Biochemist: The target is an HK97 gp10 family phage protein from Eubacteriales. Where does the 65-residue minibinder sit on it?

Target: MSKVSIDGLADAVAKELANYNQDVADGVKKEVRQVAQEMVQELKQTSPKDSGQYAAGWREKTEFESAEDIRERVYNAKKPQLTHLLEHGHAKQNGGRVNGKPHIGPAEQEAEKKLTNGIKVVVRG

Starting binder: MIFIDLEIPDDGDEPRHILALIAVDPDGNVTIAAMVVPDSERDEAVARAREIVRERERERERERQ

A model of the two together, with the target as the first chain:
């Protein structure tokens, strides 16, 4: 019967821990990508639709990705200058106001729920 | 800014954290980010996450000049 070394056992344990950690990191990155993609679809549905170009202009892109890190950006590619005005409203030049139609704030709240729940699922297996 | 910090149960030498954030800048851009770091790197990783927001604010200010 061959002798099992302490180094061999430690290597086997380290390999199994590395596999688990990579699976968690992969799952977290997938969840972030999915939440970003779903945010884009939600914003397309809930955004003000005067001409339709603003609502259709929502995009996402990966700004950074590594084995254990991910960063996604959700942005409006068609009318980026309008986001604040449409979310919060603005004053008219003739003295009235245009009320905002919140869409980014609600989308952020929904994304928080999805990301939190999705990460908990990833951790539990 | 929404910040999530979830500790993964320790089956090894050092516990790990899942750090996640959702941040909306003044131009309506949304950052959704996450990282998995060991406990010994948590504070630096939190500082890095906060710098993401600062970098976007600095970019906007340069564009106004």
């Amino acid at each position: 019967m061959s002798k099992v070394s302490i180094d061999g056992l430690a290597d086997a344990v380290a390999k199994e821990l590395a596999n688990y950690n990579q699976d968690v990191a992969d799952g977290v990155k997938k969840e972030v990508r999915q939440v970003a993609q779903e945010m884009v679809q939600e914003l397309k549905q809930t955004s003000p639709k005067d001409s339709g170009q603003y609502a259709a202009g929502w995009r996402e892109k990966t700004e950074f990705e590594s084995a254990e890190d991910i960063r996604e950006r959700v942005y409006n590619a068609k009318k980026p200058q309008l986001t604040h005005l449409l979310e919060h409203g603005h004053a008219k030049q003739n003295g009235g106001r245009v009320n905002g139609k919140p869409h980014i704030g609600p989308a952020e709240q929904e994304a928080e729920k999805k990301l939190t729940n999705g990460i908990k699922v990833v951790v539990r297996g | 800014m929404i910040f999530i910090d979830l500790e993964i149960p320790d089956d090894g030498d050092e516990p790990r954290h899942i750090l996640a954030l959702i941040a909306v800048d003044p131009d309506g851009n949304v950052t959704i980010a996450a990282m998995v770091v060991p406990d010994s790197e948590r504070d630096e990783a939190v500082a890095r996450a906060r710098e993401i927001v600062r970098e976007r604010e600095r970019e906007r200010e340069r564009e106004r000049q």

Structural biologist: The binder's third strand pairs with the target backbone from Glu68 to Val74, while side chains from its sheet rest against the target's helices. Every structure and binding outcome here is a prediction, with no measurement behind it.

Biochemist: In the binder, Ile18 touches target Val28 and Ile119, Val24 meets Ile104 and Glu108, Ala34 pairs with Ile70, and Ile52 touches Arg71. Could Ile18Phe, Val24Arg, Ala34Ser and Ile52Glu tighten its hold?

Structural biologist: No, a looser hold is predicted. Phe18 reaches further, to target Val32 and Leu115, and Arg24 forms a salt bridge with Glu108, but Glu52 only grazes Arg71. The added contacts evidently don't offset the costs, which I can't assign to one mutation.

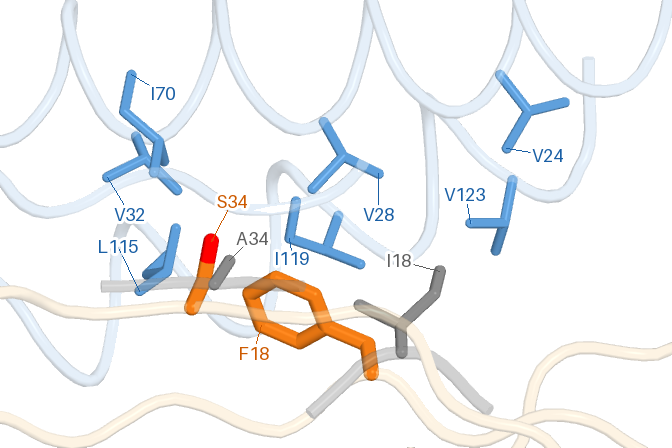
Ile18Phe and Ala34Ser, with old side chains gray and new ones orange, near target Val28, Ile70 and Ile119 in blue. Dashes in these pictures mark polar contacts in a single prediction; the description keeps to bonds found in a majority of the models.

Biochemist: Binder Ile2 lies against target Glu108 and Glu112, Ile4 against Leu115 and Thr116, and Met35 against Asp69. Are Ile2Met, Ile4Arg and Met35Arg expected to increase affinity?

Structural biologist: Yes, an increase is expected, and this mutant becomes the parent. Met2 contacts target Glu112 and Leu115, Arg4 hardly reaches Thr116, and Arg35 forms a salt bridge with Asp69. Flexible packing or charge pairing could be responsible.

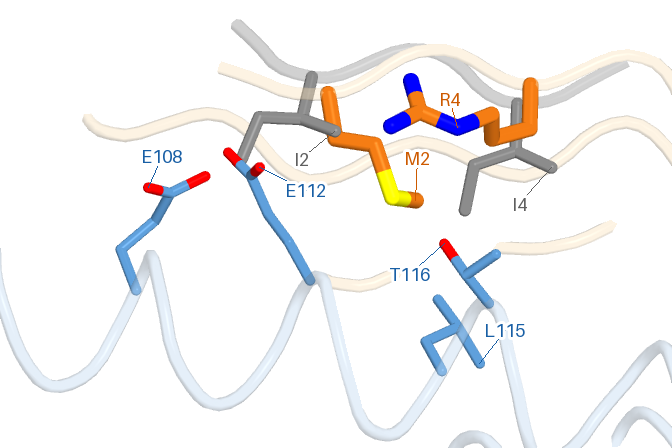
Ile2Met and Ile4Arg beside target Glu108, Glu112, Leu115 and Thr116.

Biochemist: Arg4Ile and Arg35Met undo two of those mutations, while Ala33Val enlarges a residue touching target Arg71. Stronger or weaker?

Structural biologist: Neither; predicted binding is about equal, so the parent stays. Ile4 regains target Thr116, Val33 keeps Arg71, and the Asp69 salt bridge disappears. That hints that Met2 mattered in the earlier gain, though Val33 clouds the comparison.

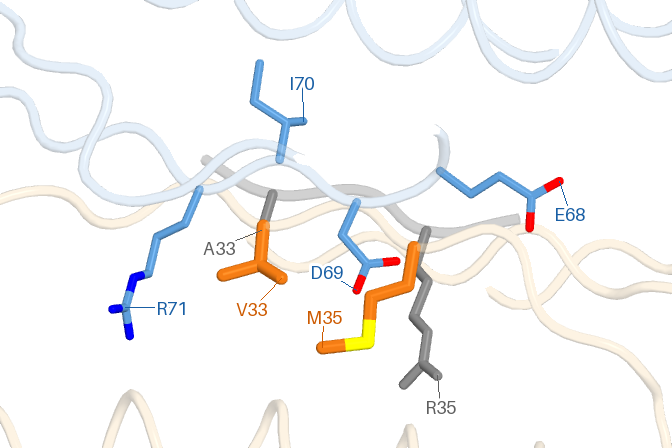
Ala33Val and Arg35Met beside target Asp69 and Arg71.

Biochemist: What should we expect from Met2His, Val24Tyr and Arg35His? The parent's residues touch target Glu112 and Leu115, Glu108, and Asp69, respectively.

Structural biologist: Probably greatly diminished binding. His2 loses target Leu115, Tyr24 shifts to Ile104, and His35 hydrogen-bonds to Asp69 in place of the salt bridge. Rigid rings at positions 2 and 24 may fit poorly against this helix.

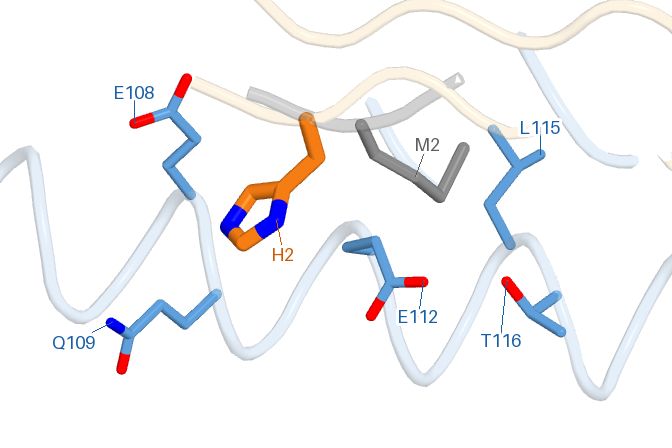
Met2His near target Glu108, Glu112 and Leu115.

Biochemist: Binder Asn29 skims target Arg73 through Tyr75, Val36 touches Ala25 and pairs with Glu68, and Glu63 has no steady partner. Could Asn29Val, Val36Ala and Glu63Thr give a tighter hold?

Structural biologist: No, the modelled hold is looser. Val29 settles against target Arg73 and Tyr75, but Ala36 loses Ala25, keeping only its backbone pairing. Alanine may be too short to fill that space.

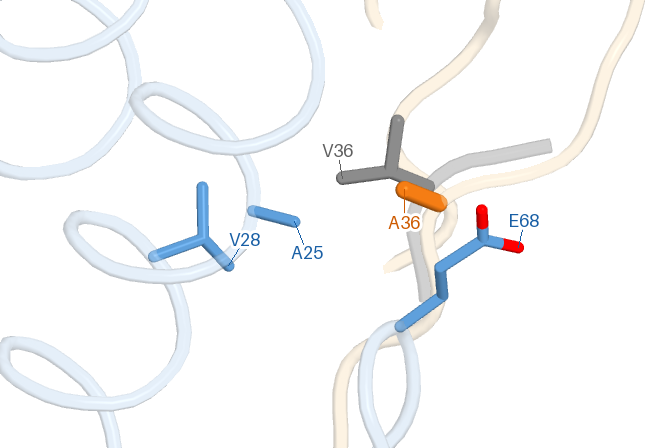
Val36Ala near target Ala25, Val28 and Glu68.

Biochemist: Binder Val30 rests on target Met39 and pairs with the Val74 backbone. Is Val30Pro, with Met2Ile, Asn29Arg and Arg35Met at the sites already described, expected to raise affinity?

Structural biologist: No; a large decrease is expected, and the binder can't be placed reliably. Proline lacks the amide hydrogen used in strand pairing, and Arg29 might repel target Arg73, but these are inferences from chemistry alone.

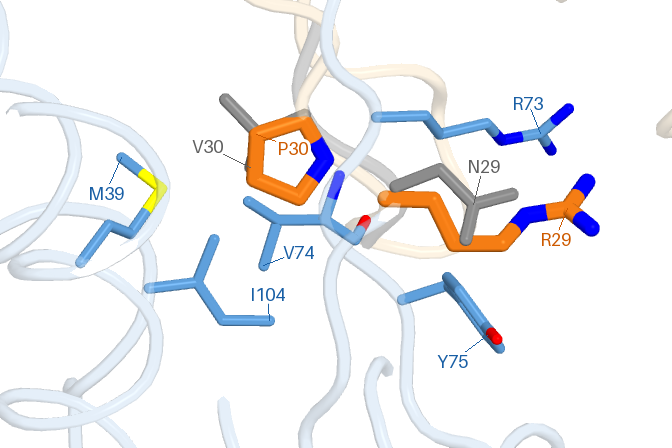
Val30Pro and Asn29Arg with target Met39, Arg73 and Val74.

Biochemist: Binder Ile18 touches target Val28, Ala20 brushes Leu115 and Ile119, and Val30 sits on Met39. With Ile18Met, Ala20Phe and Val30Tyr, is binding stronger or weaker?

Structural biologist: Much weaker in the prediction, with no trustworthy arrangement to inspect. The new aromatic rings may overfill the space between sheet and helices.

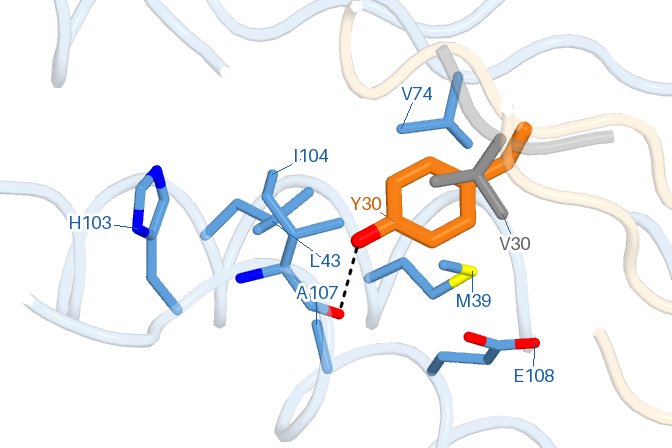
Val30Tyr with target Met39, Val74 and Ile104.

Biochemist: Binder Leu6 contacts target Ile119 and Lys120, Asp10 has no lasting partner, Asp27 makes a backbone hydrogen bond with Thr83, and Asn29 skims Arg73. What is expected of Leu6Ile, Asp10Met, Asp27Ala and Asn29Asp?

Structural biologist: Probably improved binding, making this the new parent. Asp29 forms a salt bridge with target Arg73 and touches Tyr75, while Met10 reaches from its loop to Leu17 and Tyr20. Ile6 keeps Ile119, and Ala27 keeps Thr83. Both the charge pair and the hydrophobic contact plausibly help.

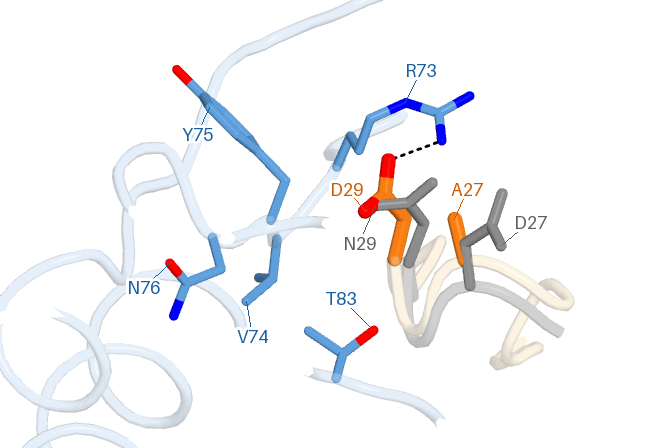
Asn29Asp and Asp27Ala near target Arg73, Tyr75 and Thr83.

Biochemist: Could Ala27Thr, Asp29Glu and Arg35His tighten the hold? They replace the partners of target Thr83, Arg73 and Asp69.

Structural biologist: No, the computed hold stays similar, and the parent remains. Thr27 preserves the backbone bond and Glu29 the salt bridge, while His35 lies against target Glu68 and Asp69. Either acid seems adequate at 29, and Arg35's salt bridge looks dispensable.

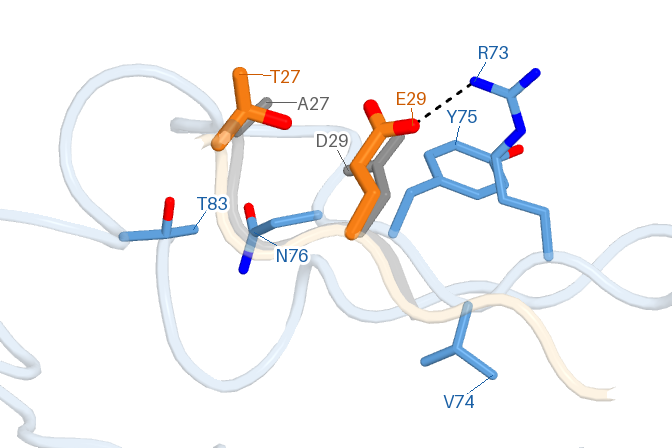
Asp29Glu and Ala27Thr near target Arg73, Tyr75 and Thr83.

Biochemist: Binder Met1 makes backbone hydrogen bonds with target Glu108 and Glu112, Arg4 grazes Thr116, and Gly28 lightly meets Trp58, Val74, Thr83 and Ile104. Should Met1Tyr, Arg4Asn and Gly28Ile increase affinity?

Structural biologist: No; a large decrease is expected. Asn4 hydrogen-bonds to target Thr116, but Tyr1 loses the backbone bonds and Ile28 merely brushes Tyr75. Binder Asp25, Ala27 and Ile32 also let go of target Arg73, Thr83 and Met39, respectively. A branched side chain replacing glycine may displace the adjoining turn.

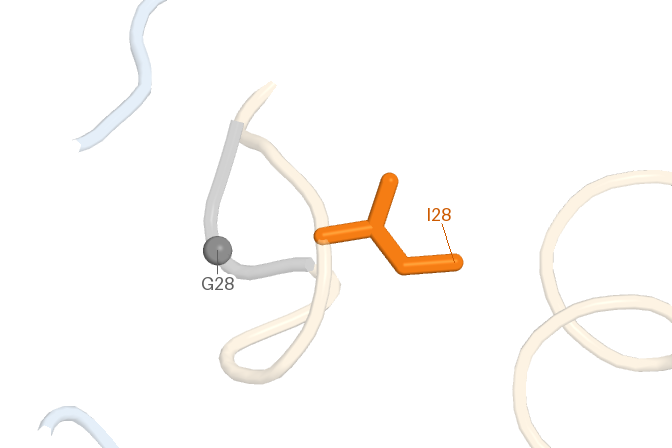
Gly28Ile, with the old binder laid onto the new pose.

Biochemist: Binder Ile22 nestles among target Glu108, Ala111, Glu112 and Leu115, Val24 touches Glu108, and Val30 pairs with Val74. Stronger or weaker with Ile22Pro, Val24Pro and Val30Pro?

Structural biologist: Far weaker, by prediction, and no dependable complex emerges. Prolines in the second and third strands probably disrupt both the binder's own sheet and its pairing with the target.

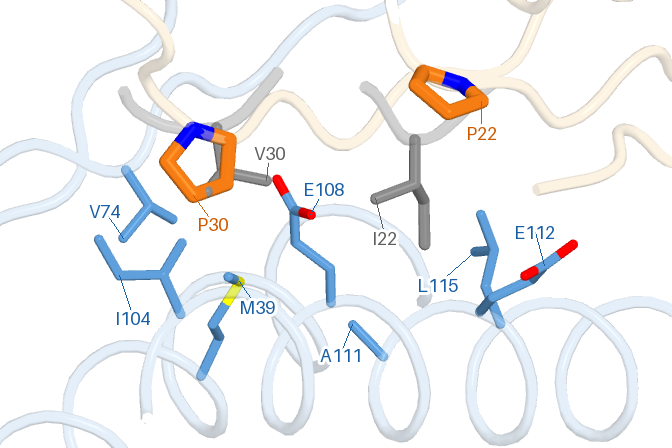
Val30Pro and Ile22Pro with target Met39, Val74, Ala111 and Leu115.

Biochemist: Binder Met2 now touches target Glu112, Val24 meets Glu108, and Val36 meets Ala25. What is the expected outcome of Met2Lys, Val24Met and Val36Tyr?

Structural biologist: Probably unchanged binding, so we keep the parent. Lys2 retains target Glu112, Met24 moves to Ile104, and Tyr36 covers target Val24 and Ala25 while hydrogen-bonding to Asn21. Losses elsewhere, including binder Ile32's contact with target Met39, may cancel the gains.

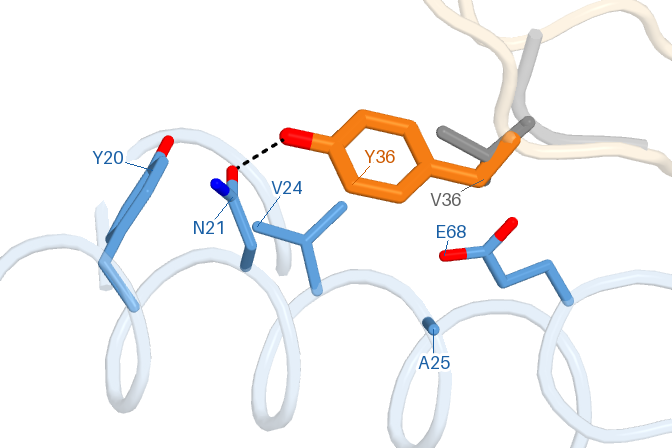
Val36Tyr near target Asn21, Val24 and Ala25.

Biochemist: Binder Asp29 pairs with the charge of target Arg73, Ala33 touches Arg71, and Val36 touches Ala25. Could Asp29Gln, Ala33Glu and Val36Lys give a tighter hold?

Structural biologist: No, a looser one is predicted. Glu33 and Lys36 gain salt bridges with target Arg71 and Glu68, but Gln29 loses the one with Arg73, and Lys36 leaves Ala25. The interactions given up may be worth more than the new ones.

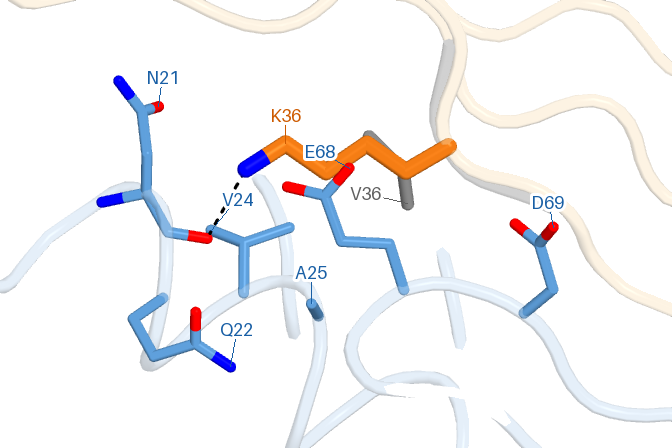
Val36Lys near target Asn21, Ala25 and Glu68.

Biochemist: Binder Met1 bonds to target Glu108 and Glu112, and Ala27 to Thr83, while Ile18 contacts target Val24, Val28 and Ile119. Are Met1Arg, Ile18Met and Ala27Gln expected to increase affinity?

Structural biologist: No; a large decrease is expected. Gln27 keeps its backbone bond, but Arg1 scarcely touches the glutamates and Met18 loses target Val24. Those losses may contribute, though they don't fully explain so large a drop.

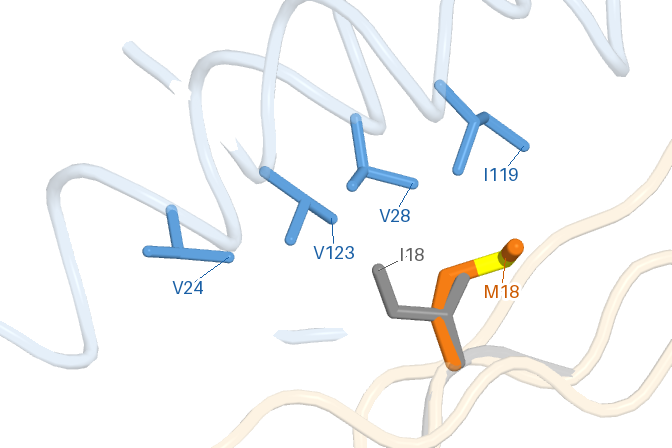
Ile18Met among target Val24, Val28 and Ile119.

Biochemist: Binder Arg4 grazes target Thr116, Asp25 has a salt bridge with Arg73, and Ala33 touches Arg71. Are we stronger or weaker with Arg4Leu, Asp25Gly and Ala33Gly?

Structural biologist: Neither; computed binding is about equal, and the parent stands. Leu4 and Gly33 make only glancing contact, and Gly25 loses the salt bridge. The original side chains apparently carry little of the interface.

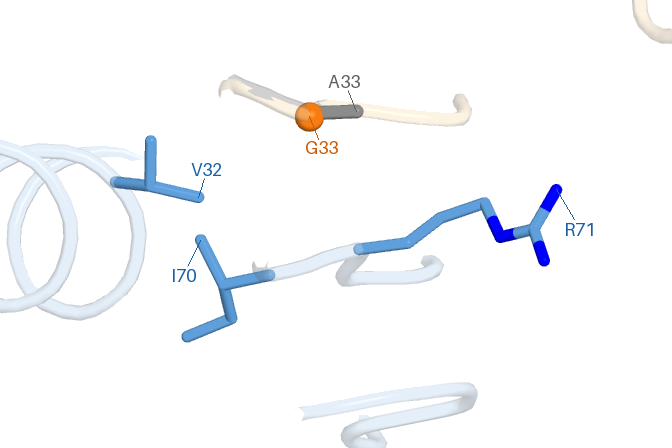
Ala33Gly near target Val32, Ile70 and Arg71.

Biochemist: Binder Phe3 has no steady target contact, while Ile22 sits by target Ala111, Ala27 bonds to Thr83, and Asp29 pairs with Arg73. What should Phe3Arg, Ile22Pro, Ala27Asn and Asp29Arg do?

Structural biologist: They are predicted to diminish binding greatly, leaving the binder's placement uncertain. Proline again interrupts a strand, and Arg29 would face a like charge; either could be costly.

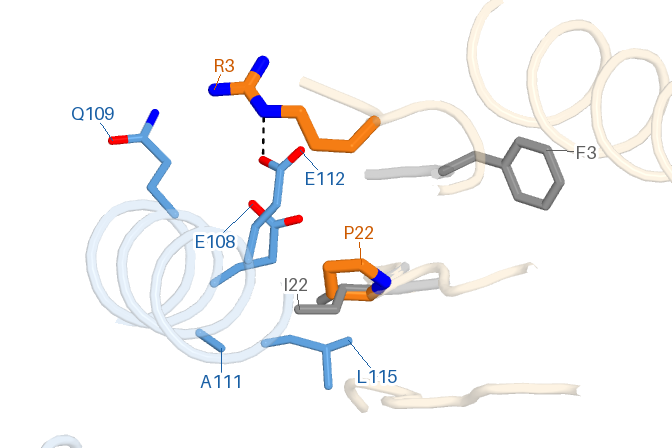
Ile22Pro and Phe3Arg with target Glu108, Ala111, Glu112 and Leu115.

Biochemist: Binder Ile22 contacts that same target helix, Ala33 touches Arg71, and Val36 touches Ala25. Could Ile22Leu, Ala33Glu and Val36Ile tighten the hold?

Structural biologist: Yes, a tighter hold is predicted, and these mutations are kept. Leu22 rests on target Ala111 and Glu112, Glu33 forms a salt bridge with Arg71, and Ile36 spreads over target Val24, Ala25 and Glu68. Glu33 also appeared in a losing mutant, so any benefit may depend on keeping Asp29 and a hydrophobic residue at 36.

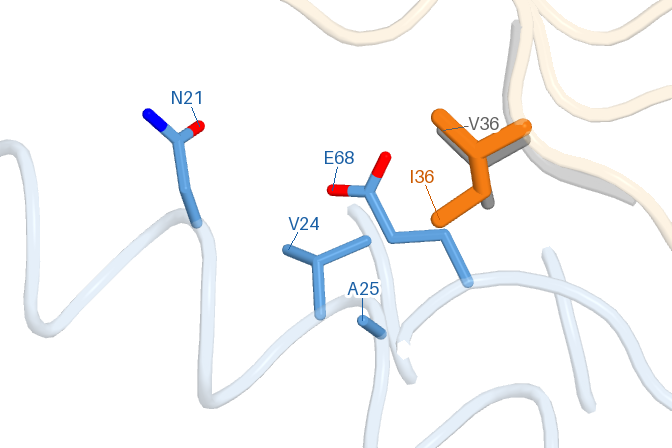
Val36Ile near target Val24, Ala25 and Glu68.

Biochemist: Which design is best overall?

Structural biologist: That one, predicted to bind far better than the start, with a confidently modelled interface. It carries Ile2Met, Ile4Arg, Leu6Ile, Asp10Met, Ile22Leu, Asp27Ala, Asn29Asp, Ala33Glu, Met35Arg and Val36Ile.

Final binder: MMFRDIEIPMDGDEPRHILALLAVDPAGDVTIEARIVPDSERDEAVARAREIVRERERERERERQ

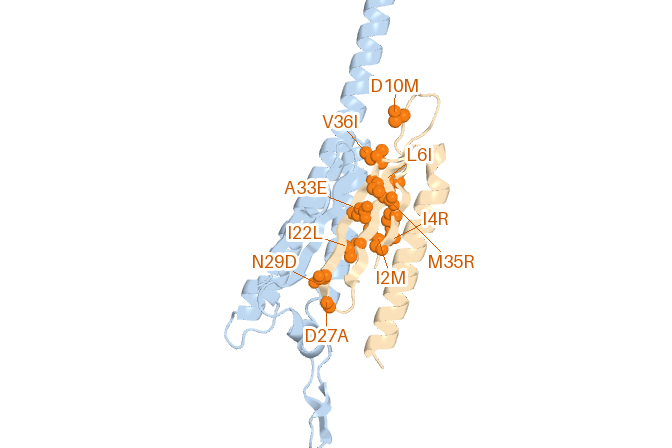
The final complex, with the target pale blue, the binder pale orange and side chains that differ from the start as orange spheres.

Biochemist: So what does this target want from a binder?

Structural biologist: The predictions favor an unbroken strand in which binder positions 30, 32, 34 and 36 pair with target Val74, Glu72, Ile70 and Glu68. Against the helices, they favor moderate-sized hydrophobic side chains: Ile18, leucine or isoleucine at 22, Val30, Ile32, and enough bulk at 36 to cover target Ala25. They also favor acids at 29 and perhaps 33, facing target Arg73 and Arg71, and keeping the backbone bonds at 1 and 27. Positions 4 and 35 are more forgiving.

They disfavor strand prolines, bulk at Gly28, aromatic rings at 20 and 30, and arginine at 29. Because the mutations always came in groups, each of these preferences remains an inference.